# Designing a minibinder for a beta-lactamase superfamily domain

A site built around an exposed β-strand poses a double chemical problem: its backbone needs hydrogen-bond partners in a precise geometry, while the surrounding hydrophobic and polar side chains need complementary neighbours. Here the site belonged to a beta-lactamase superfamily domain-containing protein from *Paenibacillus tianmuensis*, and the binder had 63 residues. All structures and binding effects were computed with a model rather than measured.

Target sequence: MQVTILGYWGGYPSAGGATAGYLVTTDEGQILLDCGSGVMSRLPYHTSVERLSGVILSHLHHDHMADIGILQYAAVGALRTNRMSERLKLFAPEEPSDMLVKLHGPHSDITPIRPDLKVRLAGADIEFVPVEHTISCFAVKSRTKARSSSIRAIPRIANR

Starting binder: MKPRDEVIIDMPGLTREEALRLAPGVVRNHAGFFADVDENTDVKIRTELKNGHWLVIITLEYN

Folding the sequences together gives this model.
């Protein structure tokens, strides 16, 4: 399993940086965890929207989702040009509900995250662990046949 | 062949030496990525220049 850190700044980036965005690559596919500010300027160096098995938003603060609308727009383009045959699989917390509603469209199949949700993406078994935050927030546990990992997407103030 | 994982840090706008200096702090701030790491895990660090910016690549080899 490979984790590509596309952005690691909390709140807002330094010059040339990005806020939270992590690309998980397995032998079977790729998962994007969070899509913060600047993530869409970096993601194309590593993959494309049509290669993503799914996108997981840990919580609906701007520094974890600011670029999601641009990723969804890329999915529209990929669907229209037959580079993608299925809508983008998007996992996001149910709250704040006004933020969740804004993610809906013909580009995405949205699954609300709950603590008992278990999904299989890119050959990994995915579980969600509630974490304490000002809004609904989840840590992501991934398990392959031989490995388990815990991806915590709670923002930290990055030290450069 | 040992099981392994990789962490790649995309560090645009930095020299190779600056990227290597900052990478351990970025990894520590995201420690949850390394849930299976223990005292027997072999850690290898390398750099790669790709598309005009440095990547720091950390390989975790499990025993």
């Amino acid at each position: 399993m490979q984790v590509t850190i596309l952005g690691y700044w909390g709140g807002y980036p330094s010059a040339g940086g990005a806020t939270a965005g992590y690309l998980v690559t397995t032998d079977e596919g790729q998962i994007l965890l969070d899509c913060g500010s600047g993530v869409m300027s970096r993601l194309p160096y590593h993959t494309s929207v049509e290669r993503l098995s799914g996108v997981i938003l840990s919580h609906l603060h701007h520094d974890h989702m600011a670029d999601i609308g641009i990723l969804q727009y890329a999915a529209v383009g990929a669907l229209r040009t037959n580079r993608m045959s299925e809508r983008l699989k998007l996992f996001a917390p149910e709250e704040p509900s006004d933020m969740l509603v804004k993610l809906h469209g013909p580009h995405s199949d949205i699954t609300p995250i709950r603590p008992d949700l278990k999904v299989r993406l890119a050959g990994a078994d995915i579980e969600f662990v509630p974490v304490e935050h000002t809004i609904s927030c989840f840590a992501v546990k991934s398990r392959t046949k031989a490995r388990s990992s815990s991806i915590r997407a709670i923002p930290r103030i990055a030290n450069r | 062949m040992k099981p392994r994982d990789e962490v790649i840090i995309d560090m645009p706008g930095l020299t190779r030496e600056e990227a290597l200096r900052l990478a351990p702090g970025v990894v520590r701030n995201h420690a949850g990525f390394f849930a299976d790491v223990d005292e027997n895990t072999d850690v290898k660090i390398r750099t790669e220049l790709k598309n005009g910016h440095w990547l720091v690549i950390i390989t975790l080899e499990y025993n």

The binder's first strand paired with target M1, V3 and I5, while a binder loop rested against target Y8, Y22 and I151. Each trial made one or two swaps in the template, meaning the best design up to that point.

## Trial 1: P3K

P3K was predicted to stabilize the complex and became the template. Like the proline, the lysine in this binder loop lay against target R147, but it brought two positive charges close together. Binder L55 also lost contact with target H46. Neither change explained the gain.

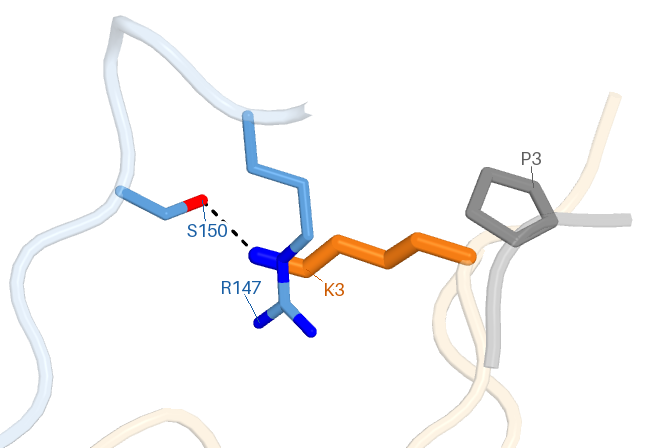
P3K beside target R147 and S150, with the old side chain gray, the new one orange and target residues blue. Only one of the repeated predictions is pictured each time, with dashes for its possible hydrogen bonds; the text follows the consensus of the predictions, so the two can differ.

## Trial 2: V26I/V37A

V26I/V37A outperformed the template in silico, and both swaps were carried forward. Isoleucine kept the valine's contact from the binder helix to target Y8, and binder M11 now reached that ring too. Loop position 37 had no lasting target contact before or after. Fuller burial of the tyrosine may have helped, although neither swap was tested alone.

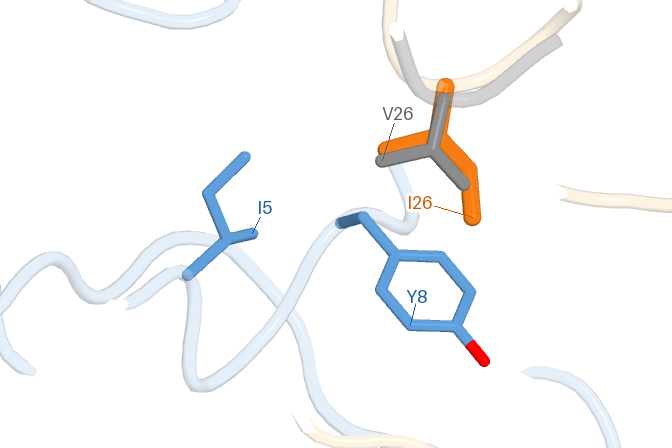
V26I with target I5 and Y8.

## Trial 3: I8W/H30M

I8W/H30M was predicted to weaken binding greatly and was discarded. In the binder strand, tryptophan preserved the backbone pairing and added a hydrogen bond to target Q2. In the loop, H30 had touched target I5, Y8, Y22 and R156 and hydrogen-bonded to Y22. Methionine kept some hydrophobic contact but lost that bond and Y8. The binder shifted, and a new salt bridge from its D10 to target R42 evidently did not compensate.

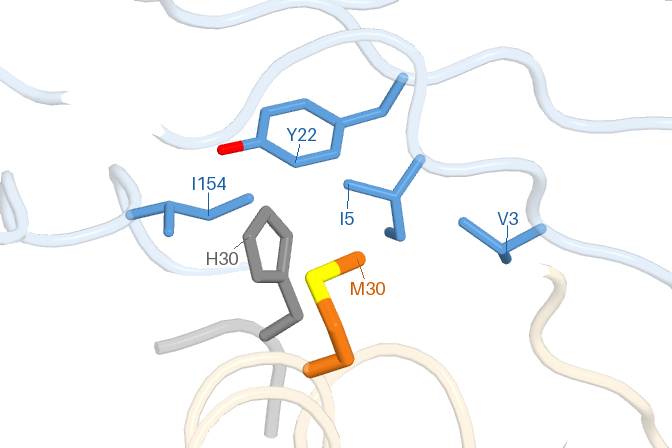
H30M with target V3, I5, Y22 and I154, the old binder superimposed on the new pose.

## Trial 4: D5A

D5A made no appreciable difference to the score, so the template stood. The aspartate, early in the binder strand, had hydrogen-bonded to the backbone of target M1, whereas alanine only grazed that residue. The bond appeared to contribute little.

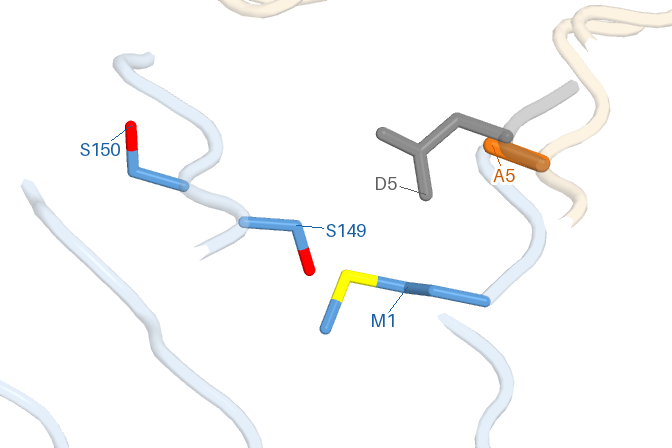
D5A near target M1, S149 and S150.

## Trial 5: H30F/G32V

The predicted effect of H30F/G32V was strongly negative, and the pair was dropped. Phenylalanine gave up the histidine's contacts and merely brushed target R152, while valine, like the glycine before it, hardly reached the target. Binder F33 also lost target I5 and Y22, suggesting that the loop as a whole was poorly seated.

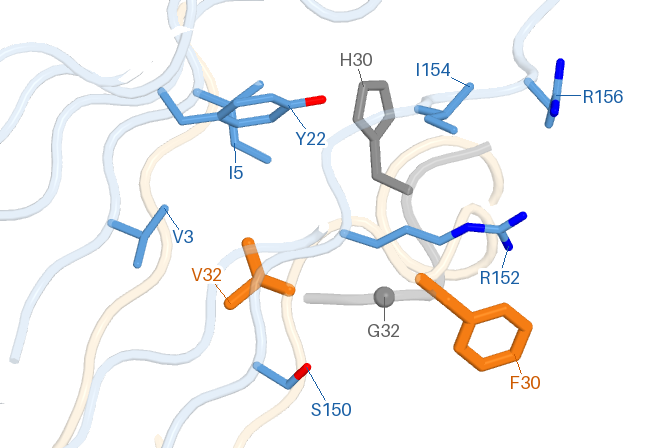
H30F/G32V among target V3, I5, Y22, S150, R152, I154 and R156.

## Trial 6: H30F

H30F alone also underperformed by a wide margin in silico and was not kept. The ring met target V3, I5 and Y22 but could not hydrogen-bond to the tyrosine hydroxyl. The binder moved, and its I9 lost target Y8. This swap was therefore damaging without G32V, implying that an aromatic ring could not stand in for histidine's size and polar nitrogens.

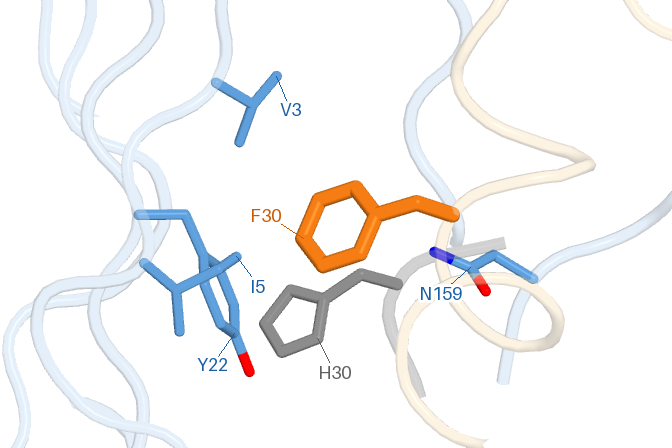
H30F with target V3, I5, Y22 and N159, the old binder overlaid on the new pose.

## Trial 7: E6K/I9K

E6K/I9K was predicted to destabilize the complex severely, leaving the template in place. Binder E6 had hydrogen-bonded to target Q2, and binder I9 had rested on target Y8. The variant could not be placed reliably, so its contacts were unknown. Two lysines may have suited this strand poorly, but their effects could not be separated.

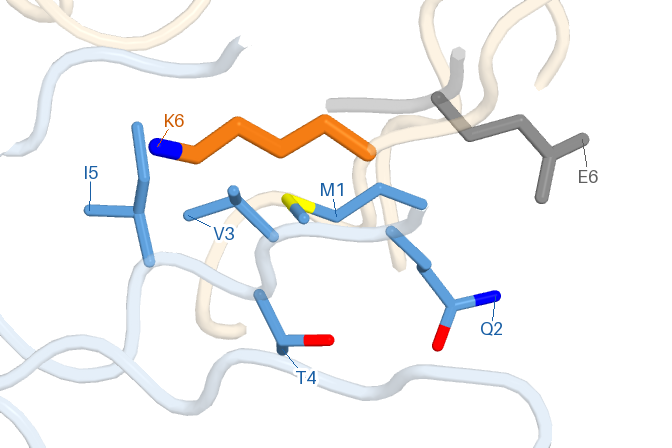
E6K beside target M1 through I5, with the variant superimposed on the earlier design's pose.

## Trial 8: K3P/L14K

K3P/L14K was superior by the score and became the new template, undoing the first swap. The restored proline only skimmed target R147, where the lysine had lain against it. Loop position 14 stayed at the fringe of target Y8 with either side chain. These contacts did not account for the improvement, and since lysine at position 3 had earlier been favorable, the reversal could not simply be credited.

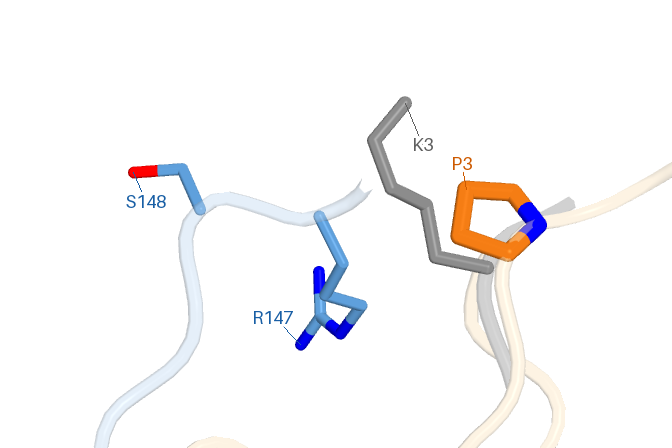
K3P near target R147 and S148.

## Trial 9: D5L/Y62H

D5L/Y62H was predicted to weaken binding and was set aside. Leucine traded the aspartate's hydrogen bond for hydrophobic contact with target M1 and I151. Near the binder's C-terminus, histidine failed to maintain the tyrosine's contact with target R147. Because D5A had been neutral, that lost contact seemed a likelier cause than the lost bond.

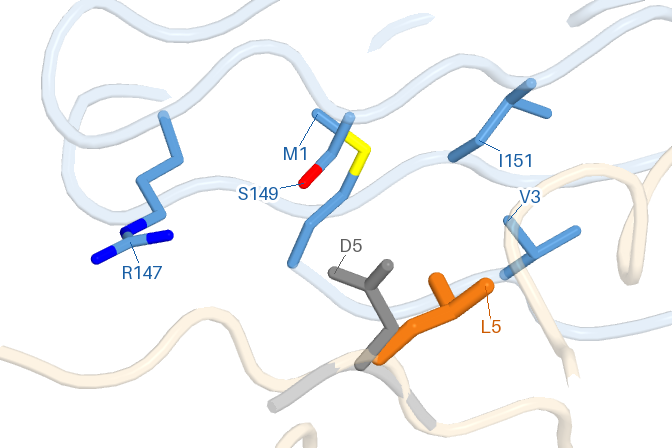
D5L among target M1, V3, R147, S149 and I151.

## Trial 10: F33D/Y62M

F33D/Y62M was far inferior by the score, and neither swap was retained. Binder F33 had nestled among target V3, I5, Y22, I151 and R152, whereas aspartate made only a glancing contact with A153. Burying a carboxylate in such a largely hydrophobic patch would be costly. Methionine at position 62 also lost target R147, so both swaps could have contributed.

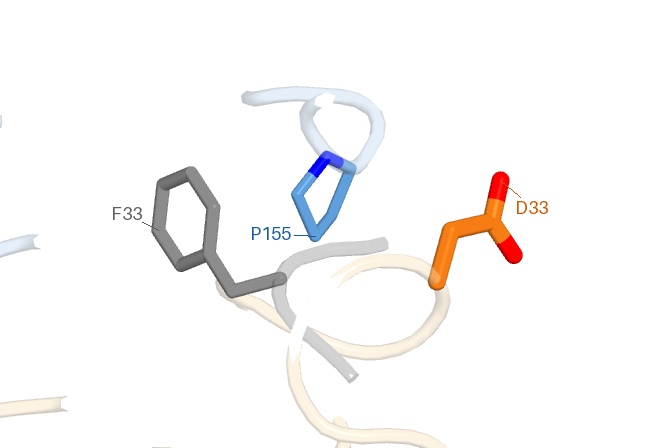
F33D near target P155, with the old binder aligned onto the new pose.

## Trial 11: E6H/V7A

For E6H/V7A the predicted effect was negative, and the template was unchanged. Histidine kept the backbone pairing with target M1 and V3 but lost the glutamate's hydrogen bond to Q2. Alanine no longer reached target I5, and binder H30 lost that contact too. Backbone pairing alone apparently could not make up for these side-chain losses.

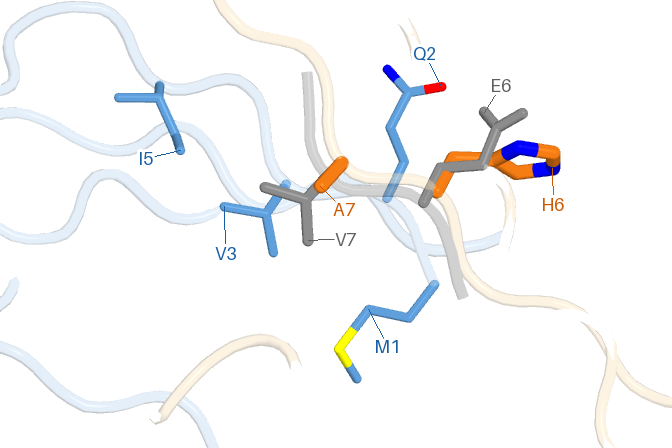
E6H/V7A alongside target M1, Q2, V3 and I5.

## Trial 12: I8W/H30L

I8W/H30L underperformed badly in silico and was rejected. Tryptophan maintained the strand pairing but lost the isoleucine's contact with target T4. Leucine touched target V3 and Y22 without a hydrogen bond, and the binder was displaced. Every replacement of binder H30 had removed that bond and accompanied a large decline, although tryptophan may have added to this one.

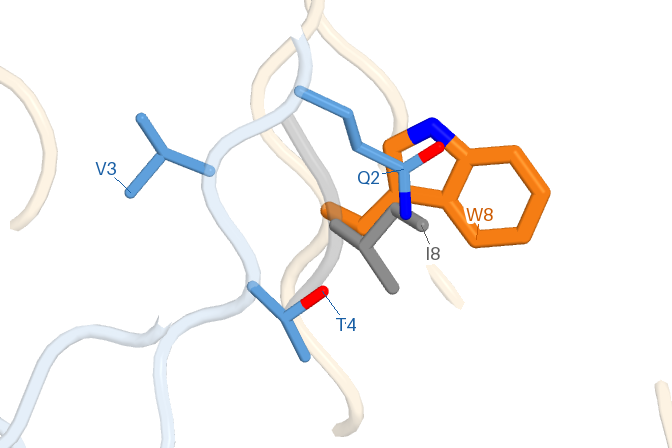
I8W with target Q2, V3 and T4.

## Trial 13: D10A

D10A left predicted binding essentially unchanged and was not adopted. At this end of the binder strand, alanine gave up the hydrogen bond to target H46 while preserving the backbone pairing with target I5. The carboxylate thus seemed dispensable.

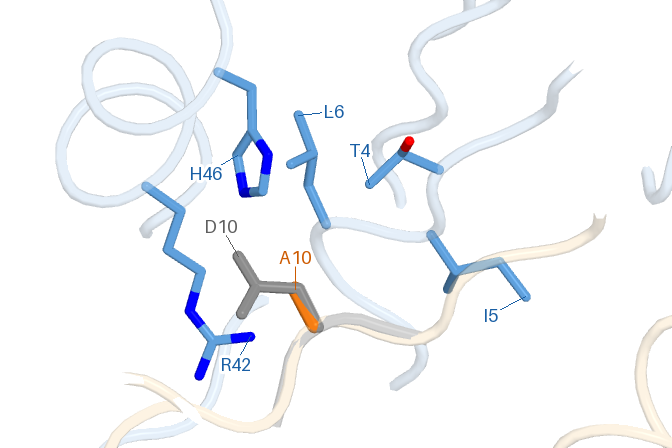
D10A near target T4, I5, L6, R42 and H46.

## Trial 14: Y62R

Y62R was predicted to destabilize the complex, so the tyrosine stayed. Arginine made no sustained target contact, and a new hydrogen bond from binder D5 to target S149 did not offset the loss. Histidine, methionine and arginine had all failed to hold target R147, suggesting that it preferred the broad face of a tyrosine ring.

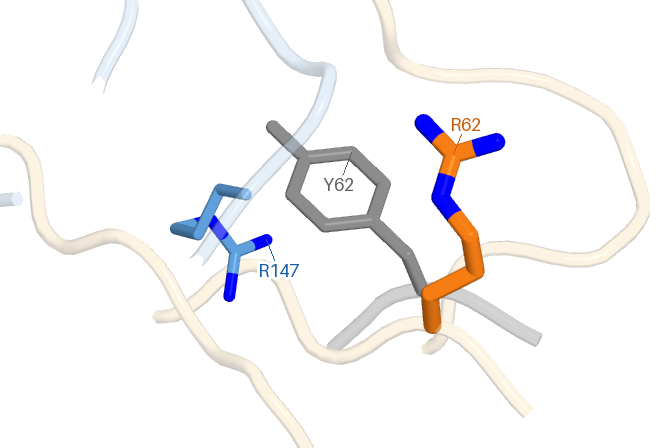
Y62R with target R147.

## Trial 15: E6L/I8F

E6L/I8F was inferior by the score and went no further. Both strand residues kept their backbone pairing, and phenylalanine covered target Q2 and T4 as isoleucine had. Leucine, however, could not hydrogen-bond to Q2. This echoed E6H, although neither swap at position 6 was tested alone.

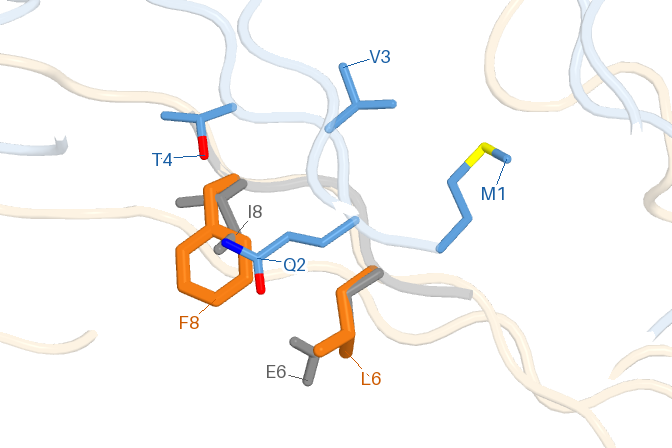
E6L/I8F against target M1, Q2, V3 and T4.

## Trial 16: A31S

The predicted effect of A31S was negligible, and the template was retained. Although next to binder H30, this loop position did not engage the target with either residue, so the added hydroxyl presumably had no target partner.

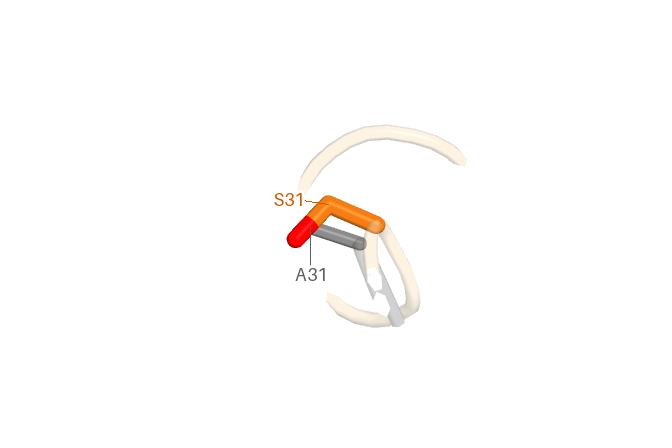
A31S, with no target residue close enough to be drawn.

## Trial 17: D10L/D36P

D10L/D36P was predicted to weaken binding sharply and was discarded. Leucine reached target R42 and Y45 but, unlike alanine, lost the backbone pairing with target I5. In the binder loop, proline abandoned the aspartate's contact with target S149 and its hydrogen bond to the S150 backbone. Binder I9 and F33 lost contacts too, so the disruption spread beyond the swaps, and neither could be singled out.

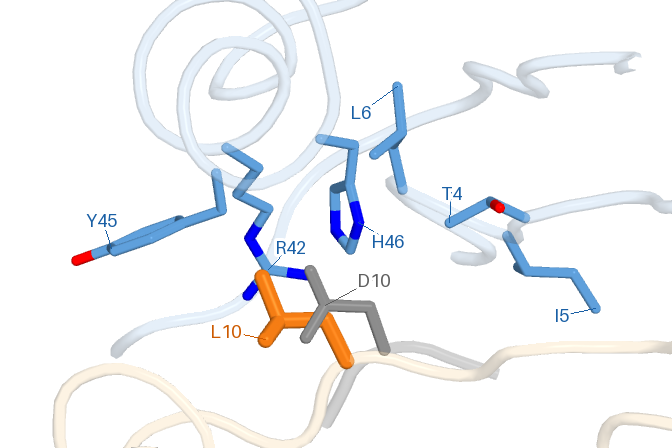
D10L among target T4, I5, L6, R42, Y45 and H46.

## What this target wants

The best design was the template from trial 8, carrying L14K, V26I and V37A. It was far superior to the start by the score, and its interface was predicted with confidence.

Final binder: MKPRDEVIIDMPGKTREEALRLAPGIVRNHAGFFADADENTDVKIRTELKNGHWLVIITLEYN

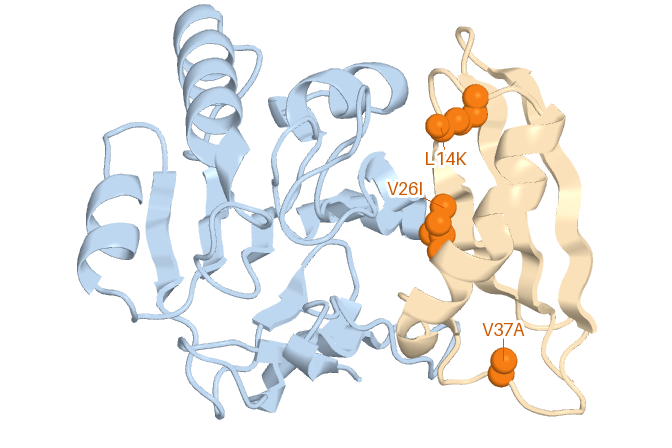
The final complex, with the target pale blue, the binder pale orange and side chains that differ from the start as orange spheres.

The predictions favored a strand whose positions 6, 8 and 10 paired with the backbone of target M1, V3 and I5. The best design presented polar E6 to target Q2, aliphatic V7 and I8 to target I5 and T4, and hydrophobic I9, M11 and I26 to target Y8. Alanine was tolerated at binder positions 5 and 10, and serine at 31.

Beside the strand, the predictions favored histidine at binder position 30 to hydrogen-bond with target Y22, and tyrosine at 62 against target R147. Both preferences were supported by single swaps. Paired swaps also pointed to a large hydrophobic residue at 33, and less clearly to aspartate at 36.

The changes to avoid, by these predictions, were nonpolar replacements for binder H30, loss of the tyrosine at 62, and combinations that put charge at hydrophobic positions 9 or 33, put bulky aromatics at 8, or broke the strand pairing.